Scientist: A phenylalanine stands out on a helix of our target, the VapC9 PIN-like domain-containing protein from a Candidatus Bathyarchaeota archaeon, near a loop with consecutive prolines.

The target is: MIVLLDSSALLAPFEMGIDFVRGIFELTGGNVKLLLPFETIVELRRLSASRHKVAGMARLALETVKDIRVLPPTGMDCDDSLVFLAKTYKAAVATADSVLRRRLRALGIPVFYPAGEGRIMEAGFGEVMRII

The starting minibinder, our first template, is: MTAEEIINRLQEGVKRLWDRIEELGLPEIKEAYRANPEQPPDPDTVEDPELRELLRQFIEDFEEYKRVMAAQ

The two are predicted to dock like this:
């Protein structure tokens, strides 16, 4: 199974104490391949260079993803890239952004999202498998 | 080249690619790339010399991006 990571999911360990990657591996039994949209890297690097409080967390997030394969740029914004790539690869999306999660679910794209207390939840996986 | 420099080149390069594709009226090339971003169209199959060079440069730039990021 392929999972696309957005910047909020990669910041979650540092902002919310939620280890998204570990949670995904536990939910899937390790049967997962993680991919990064190019636009996720751009967003994290922009944050890491900012004066924002998140800059340090973004630098840490960039270290945690060094071994994850990055896809070439799509020429679209971050959210549109995630939707397009998820459809292209029949992938799920990992996000801590509730607005993006709602959009993805409305399009039938499976998601991993935080539910609190270090938990990662999944939505839409049975629906995708049944439709195929 | 720095990570910032190659990232900026890639973002500019993909914009110039789409602009040229629109000018030529070849939306199928954009859609083929978006359908498989890891295997962009072969520049040697592209008839327009400017678009061919933009594709070559984009492919080379993404390979350079991968080298720069691996060195960090």
């Amino acid at each position: 199974m392929i999972v696309l990571l957005d910047s909020s999911a990669l910041l979650a360990p540092f902002e919310m104490g939620i280890d998204f990657v570990r949670g995904i591996f536990e939910l899937t039994g390790g049967n997962v391949k993680l991919l990064l949209p190019f636009e996720t890297i751009v967003e994290l690097r922009r944050l890491s260079a900012s004066r924002h409080k998140v800059a340090g967390m973004a630098r840490l997030a960039l270290e945690t993803v060094k071994d994850i394969r990055v896809l070439p740029p799509t020429g679209m914004d971050c959210d549109d890239s995630l939707v397009f790539l998820a459809k292209t690869y029949k992938a799920a999306v990992a996000t801590a952004d509730s607005v993006l999660r709602r959009r993805l679910r409305a399009l039938g794209i499976p998601v991993f999202y935080p539910a609190g207390e270090g938990r990662i939840m999944e939505a839409g996986f049975g629906e995708v498998m049944r439709i195929i | 080249m720095t990570a910032e420099e190659i990232i900026n080149r890639l973002q500019e390069g993909v914009k110039r690619l789409w602009d040229r594709i629109e000018e030529l009226g070849l939306p199928e090339i954009k859609e083929a790339y978006r359908a498989n971003p890891e295997q962009p169209p072969d520049p040697d199959t592209v008839e327009d010399p400017e678009l061919r060079e933009l594709l070559r440069q984009f492919i080379e730039d993404f390979e350079e991006y991968k080298r720069v990021m691996a060195a960090q």

Colleague: Those are target F38, P72 and P73. Every structure and outcome here is computed, with no binder made or measured.

Scientist: What about N to D at position 36 and Y to F at position 65?

Colleague: That scores about level with the template, which stays. Without its hydroxyl, binder F65 keeps target F38 and V70 and adds I41. Binder D36 only grazes target Y89.

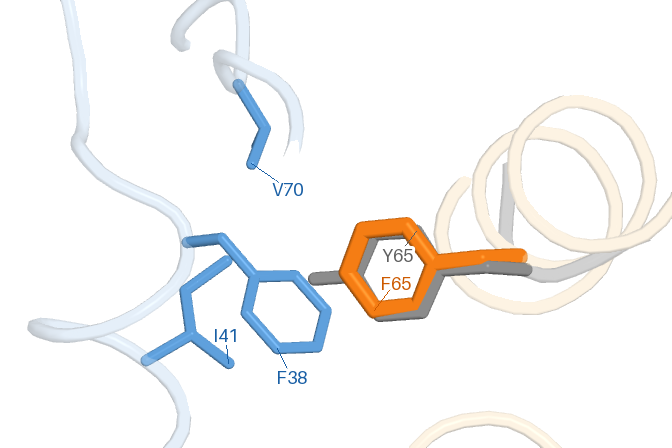
Y to F at position 65 beside target F38, I41 and V70, with old side chains gray, new orange and target residues blue. In every panel, a dashed line is a polar contact in that particular model; the text goes by what most predictions agree on, which may be fewer bonds.

Scientist: Next, Q to I at position 11, E to K at 38, and F to W at 62?

Colleague: Binding is predicted to be weaker. Binder W62 reaches more surface and I11 keeps target V42. But binder K38 puts a positive charge near target R69, where glutamate made a salt bridge, a plausible cost.

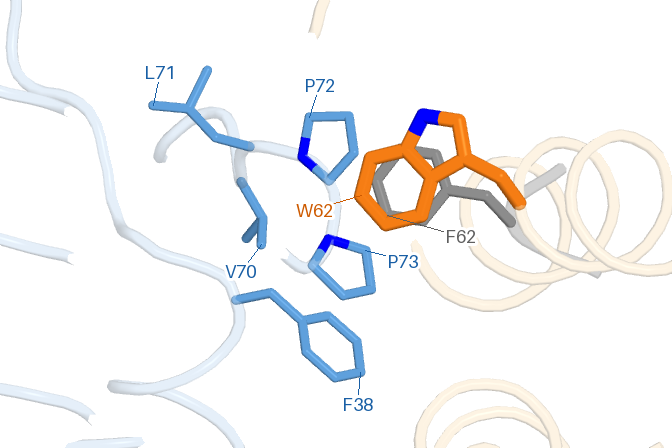
F to W at position 62, with target F38 and V70 through P73.

Scientist: And I to L at position 7 with W to Y at 18?

Colleague: It scores far below the template, with no reliable placement. Binder I7 lay against target F38 and R45, and W18 hydrogen-bonded to the target's T74 backbone. Either could be missed.

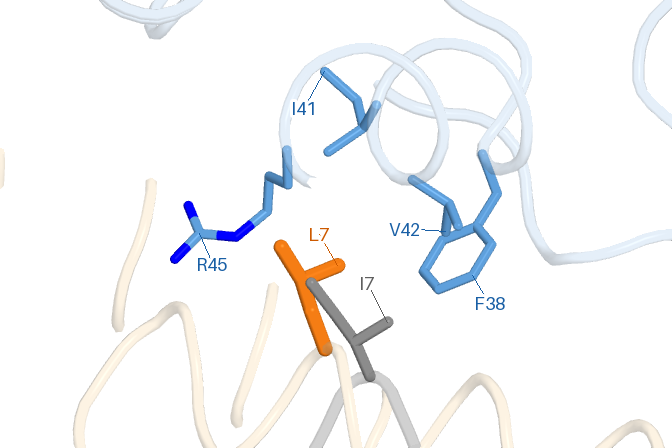
I to L at position 7, with target F38, I41, V42 and R45.

Scientist: How about A to Q at position 35 and F to W at 58?

Colleague: Much weaker predicted binding, and the pose is uncertain. Binder A35 was marginal, while F58 rested on target P73, where tryptophan may be too bulky.

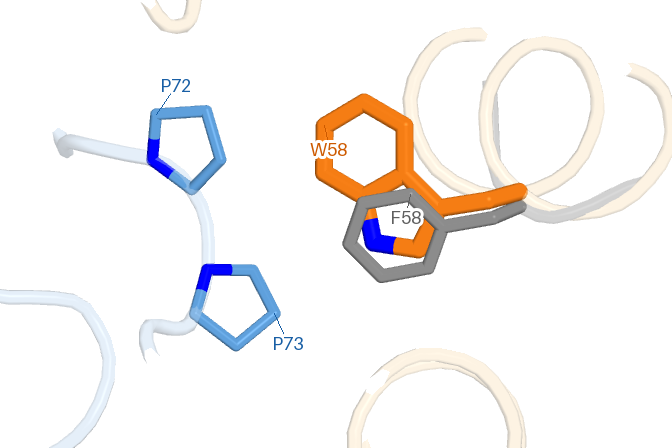
F to W at position 58, with target P72 and P73.

Scientist: Suppose we take E to N at position 4 and V to A at 14?

Colleague: The pair scores far lower, without a dependable pose. Binder E4 only brushed target R45, but V14 covered G75. Glycine has no side chain, so alanine may leave a gap.

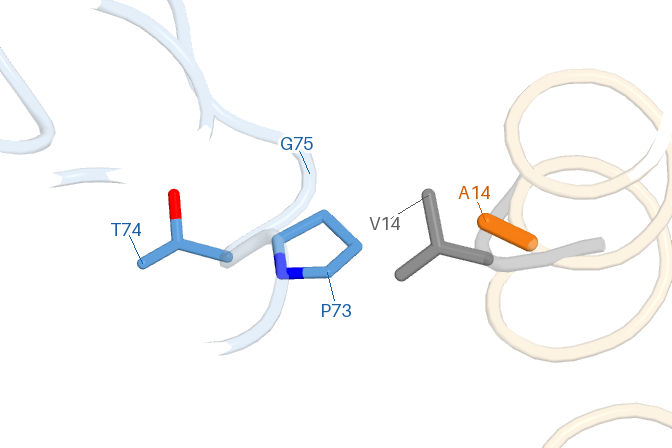
V to A at position 14, laid onto the template's pose, with target P73, T74 and G75.

Scientist: What of E to D at position 4, P to L at 37, and Y to F at 65?

Colleague: This scores above the template and replaces it. Binder D4 forms a salt bridge with target R45, L37 shifts from target Y89 to P72, and F65 again adds target I41. That last mutation was in a level round, so the others may matter more.

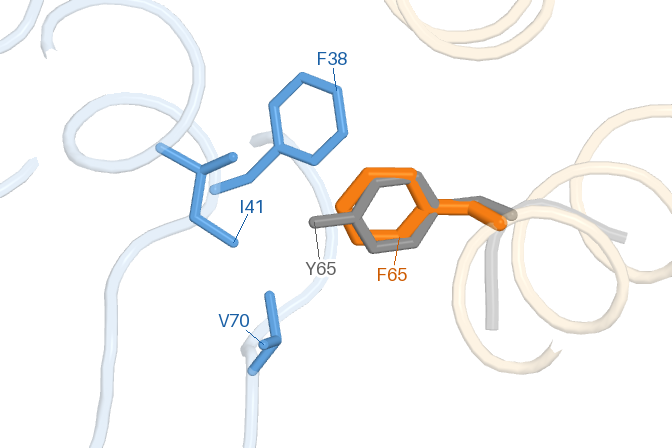
Y to F at position 65, with target F38, I41 and V70.

Scientist: Then E to D at position 38 with F to W at 62?

Colleague: It is predicted to bind more tightly, and both carry forward. Binder D38 keeps the salt bridge to target R69 and the hydrogen bond to Y89. In helix 3, binder W62 extends phenylalanine's coverage of target L71, P72 and P73 to F38 and V70. Its broad ring probably suits this nonpolar patch.

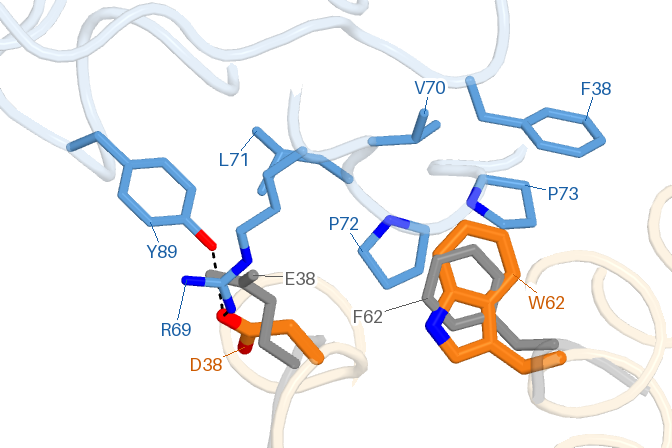
F to W at position 62 and E to D at 38, with target F38, R69 through P73, and Y89.

Scientist: Now D to W at position 4, L to Y at 10, and W to M at 62?

Colleague: That falls far below the template. Binder Y10 reaches the target prolines, but W4 trades the salt bridge for packing on target R45 and R46, and M62 hardly meets P72. Losing the ring at 62 likely hurts.

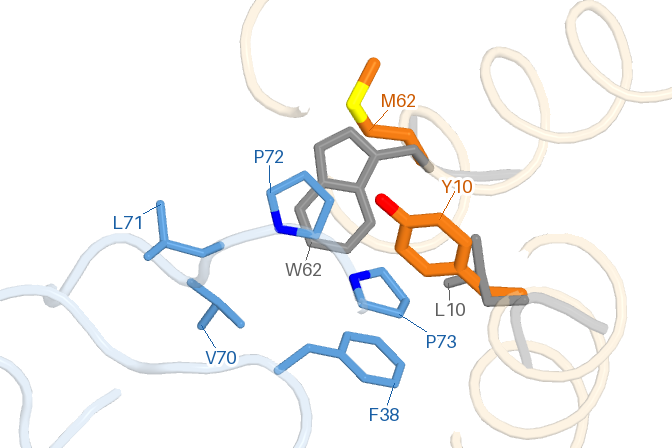
W to M at position 62 and L to Y at 10, with target F38 and V70 through P73.

Scientist: Consider L to K at position 10, R to L at 34, L to W at 37, and F to Y at 58.

Colleague: Predicted binding is far weaker, with no trustworthy pose. Binder L10 lay against target F38, a poor neighborhood for a charge, but no mutation can be singled out.

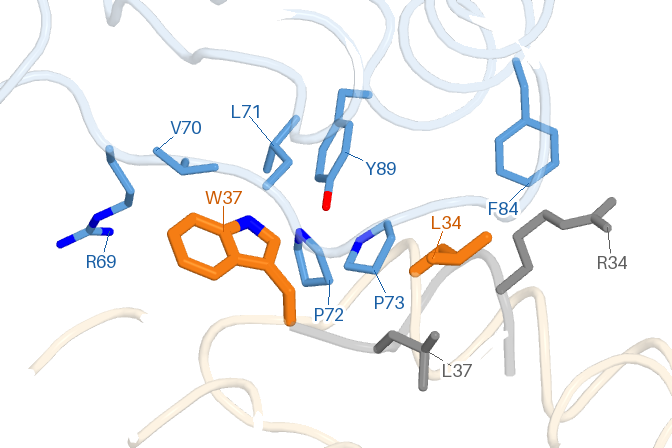
R to L at position 34 and L to W at 37, with target R69 through P73, F84 and Y89.

Scientist: And R to L at position 34, A to K at 35, L to I at 37, and M to Q at 69?

Colleague: It scores below the template. Binder L34 keeps arginine's packing but loses its hydrogen bond to the target's T74 backbone, and binder F65 leaves target F38. Yet binder I37 and Q69 gain contacts, so the cause is unclear.

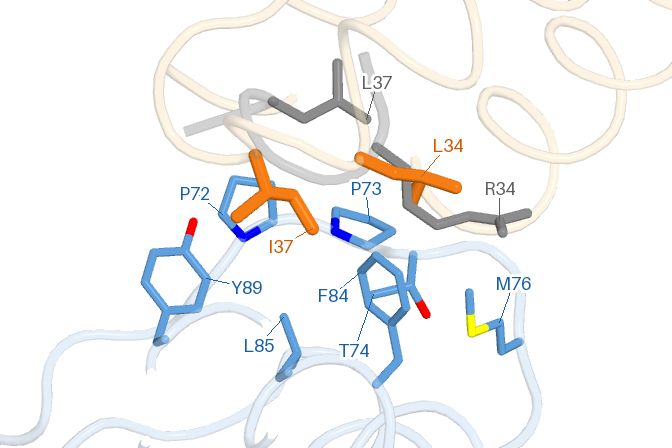
R to L at position 34 and L to I at 37, with target P72 through T74, M76, F84 and Y89.

Scientist: What about A to L at position 3 and V to I at 14?

Colleague: The prediction is weaker binding. Binder L3 settles against target R45 and I14 moves from target P73 to G75, but binder W18 loses its hydrogen bond to target T74, perhaps offsetting the added packing.

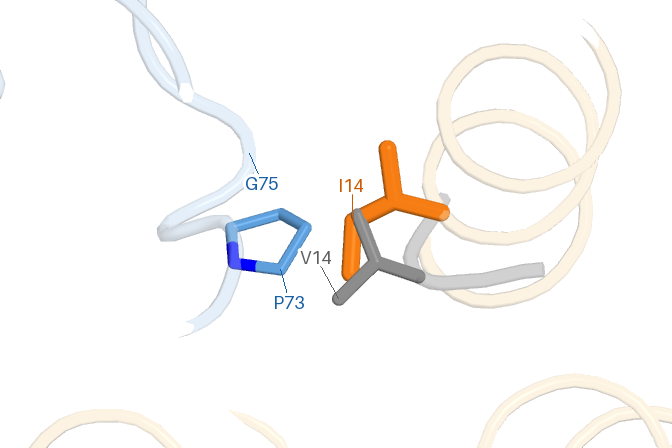
V to I at position 14, with target P73 and G75.

Scientist: Take D to E at position 4, Q to F at 11, F to Y at 65, and Q to L at 72.

Colleague: Together they score far lower. Binder Y65 keeps its partners, but E4 loses the salt bridge, F11 moves from target F38 to V42, and L72 drops a backbone hydrogen bond to target K66. The losses may add up.

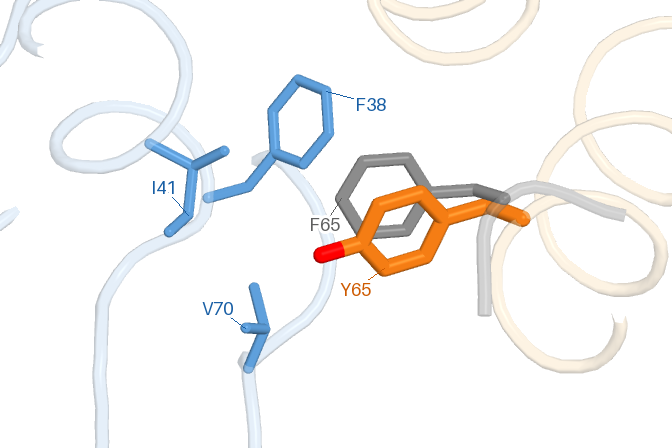
F to Y at position 65, with target F38, I41 and V70.

Scientist: How about V to I at position 14, W to F at 18, R to L at 34, and K to E at 66?

Colleague: That is predicted to bind more tightly and becomes the template. Binder I14 spans target P73 and G75. Binder F18 and L34 give up hydrogen bonds to target T74 but lie against it, with L34 still covering M76 and F84. Binder E66 makes no lasting contact. I14 and L34 each appeared in losing rounds, so the nonpolar side chains may work as a set.

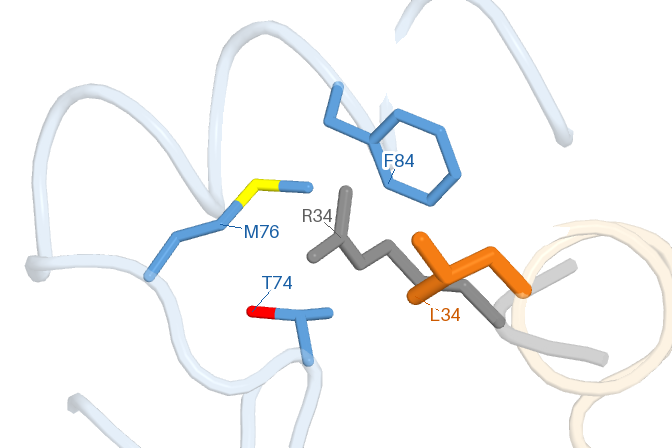
R to L at position 34, with target T74, M76 and F84.

Scientist: Next, L to F at position 37 and F to D at 65?

Colleague: It scores far below the template and cannot be placed reliably. Binder L37 met target P72, and F65 met target F38 and V70. Burying aspartate against those nonpolar residues is probably costly.

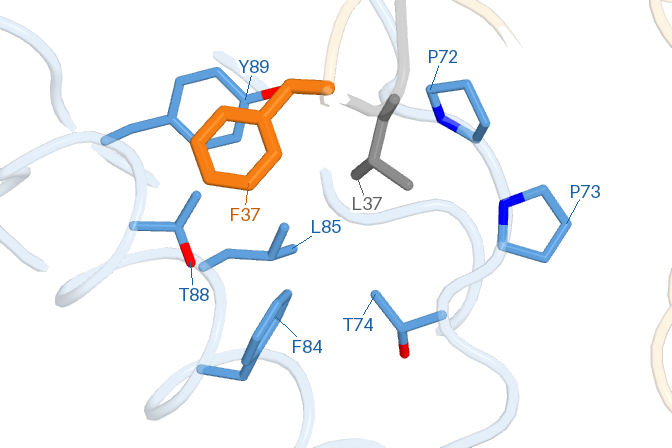
L to F at position 37, laid onto the template's pose, with target P72 through T74, F84 and Y89.

Scientist: And I to T at position 7, L to F at 10, F to M at 18, and Q to H at 72?

Colleague: Expect much weaker binding. Binder T7 and F10 still meet target F38, but M18 and H72 only skim the target. Binder W62 loses target F38, V70 and P73, perhaps crowded out by F10.

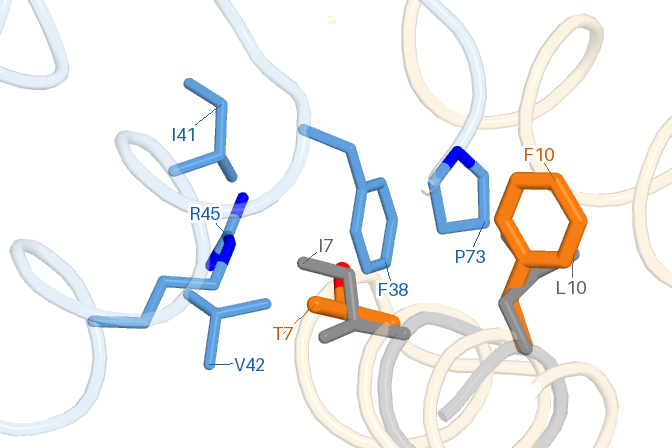
I to T at position 7 and L to F at 10, with target F38, R45 and P73.

Scientist: What of D to E at position 4, L to P at 37, and W to F at 62?

Colleague: These reversions score lower. Binder P37 adds target Y89, but E4 loses the salt bridge and F62 no longer reaches target F38 or V70, which plausibly explains the drop.

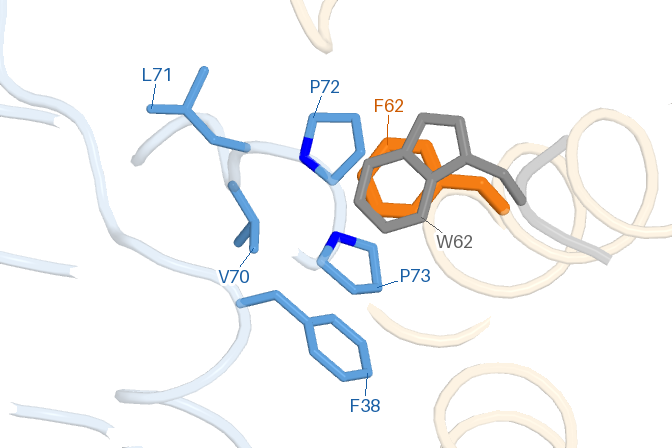
W to F at position 62, with target F38 and V70 through P73.

Scientist: Then L to K at position 37 with F to M at 58?

Colleague: It is predicted to bind more weakly. Binder K37 leaves target P72 for T88 and Y89, and M58 scarcely reaches P73. Both prolines lose cover, a likely penalty.

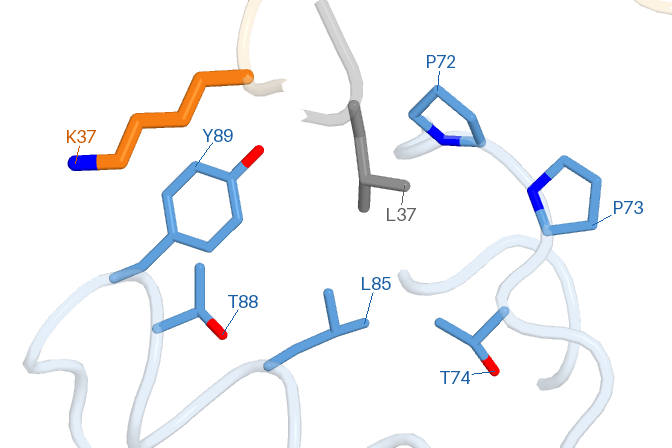
L to K at position 37, with target P72, T88 and Y89.

Scientist: And F to A at position 18 with Y to A at 33?

Colleague: That scores far below the template. Neither alanine holds a contact, so the packing on target T74 and G75 and the hydrogen bond to its P73 backbone both vanish. Their shares cannot be separated.

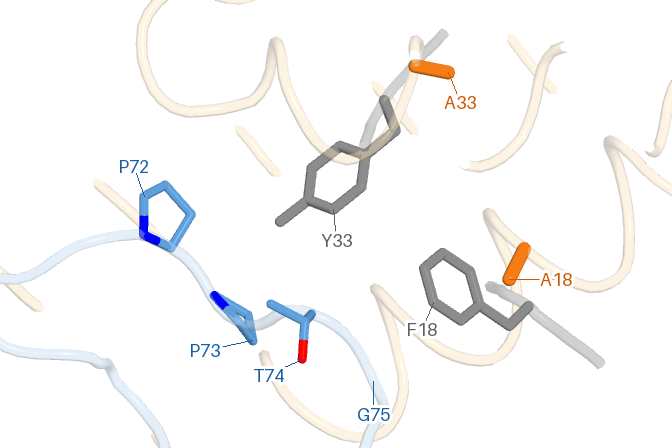
F to A at position 18 and Y to A at 33, with target P72 through G75.

Scientist: Which design is best overall?

Colleague: The template that introduced binder F18. It scores far above the start, with a confidently predicted interface.

Its sequence is: MTADEIINRLQEGIKRLFDRIEELGLPEIKEAYLANLDQPPDPDTVEDPELRELLRQFIEDWEEFERVMAAQ

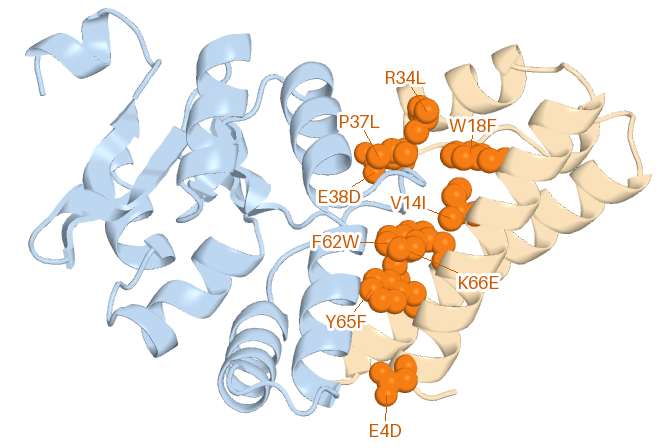
The final complex, with target pale blue, binder pale orange and side chains differing from the start as orange spheres.

Scientist: So what does this target want?

Colleague: The predictions favor nonpolar cover over target F38 and the loop from V70 to M76. Binder W62 bridges both, flanked by I7, L10 and F65 at the phenylalanine, and I14, F18, L34, L37 and F58 along the loop. At the edges, they favor binder D4 against target R45, an acid at binder position 38 near target R69, and binder Y33 bonding to the target's P73 backbone. Most mutations came in groups, so the cautions are inferences: avoid charges on the nonpolar patch, lysine facing target R69, and swapping the binder's interface rings for alanine or methionine.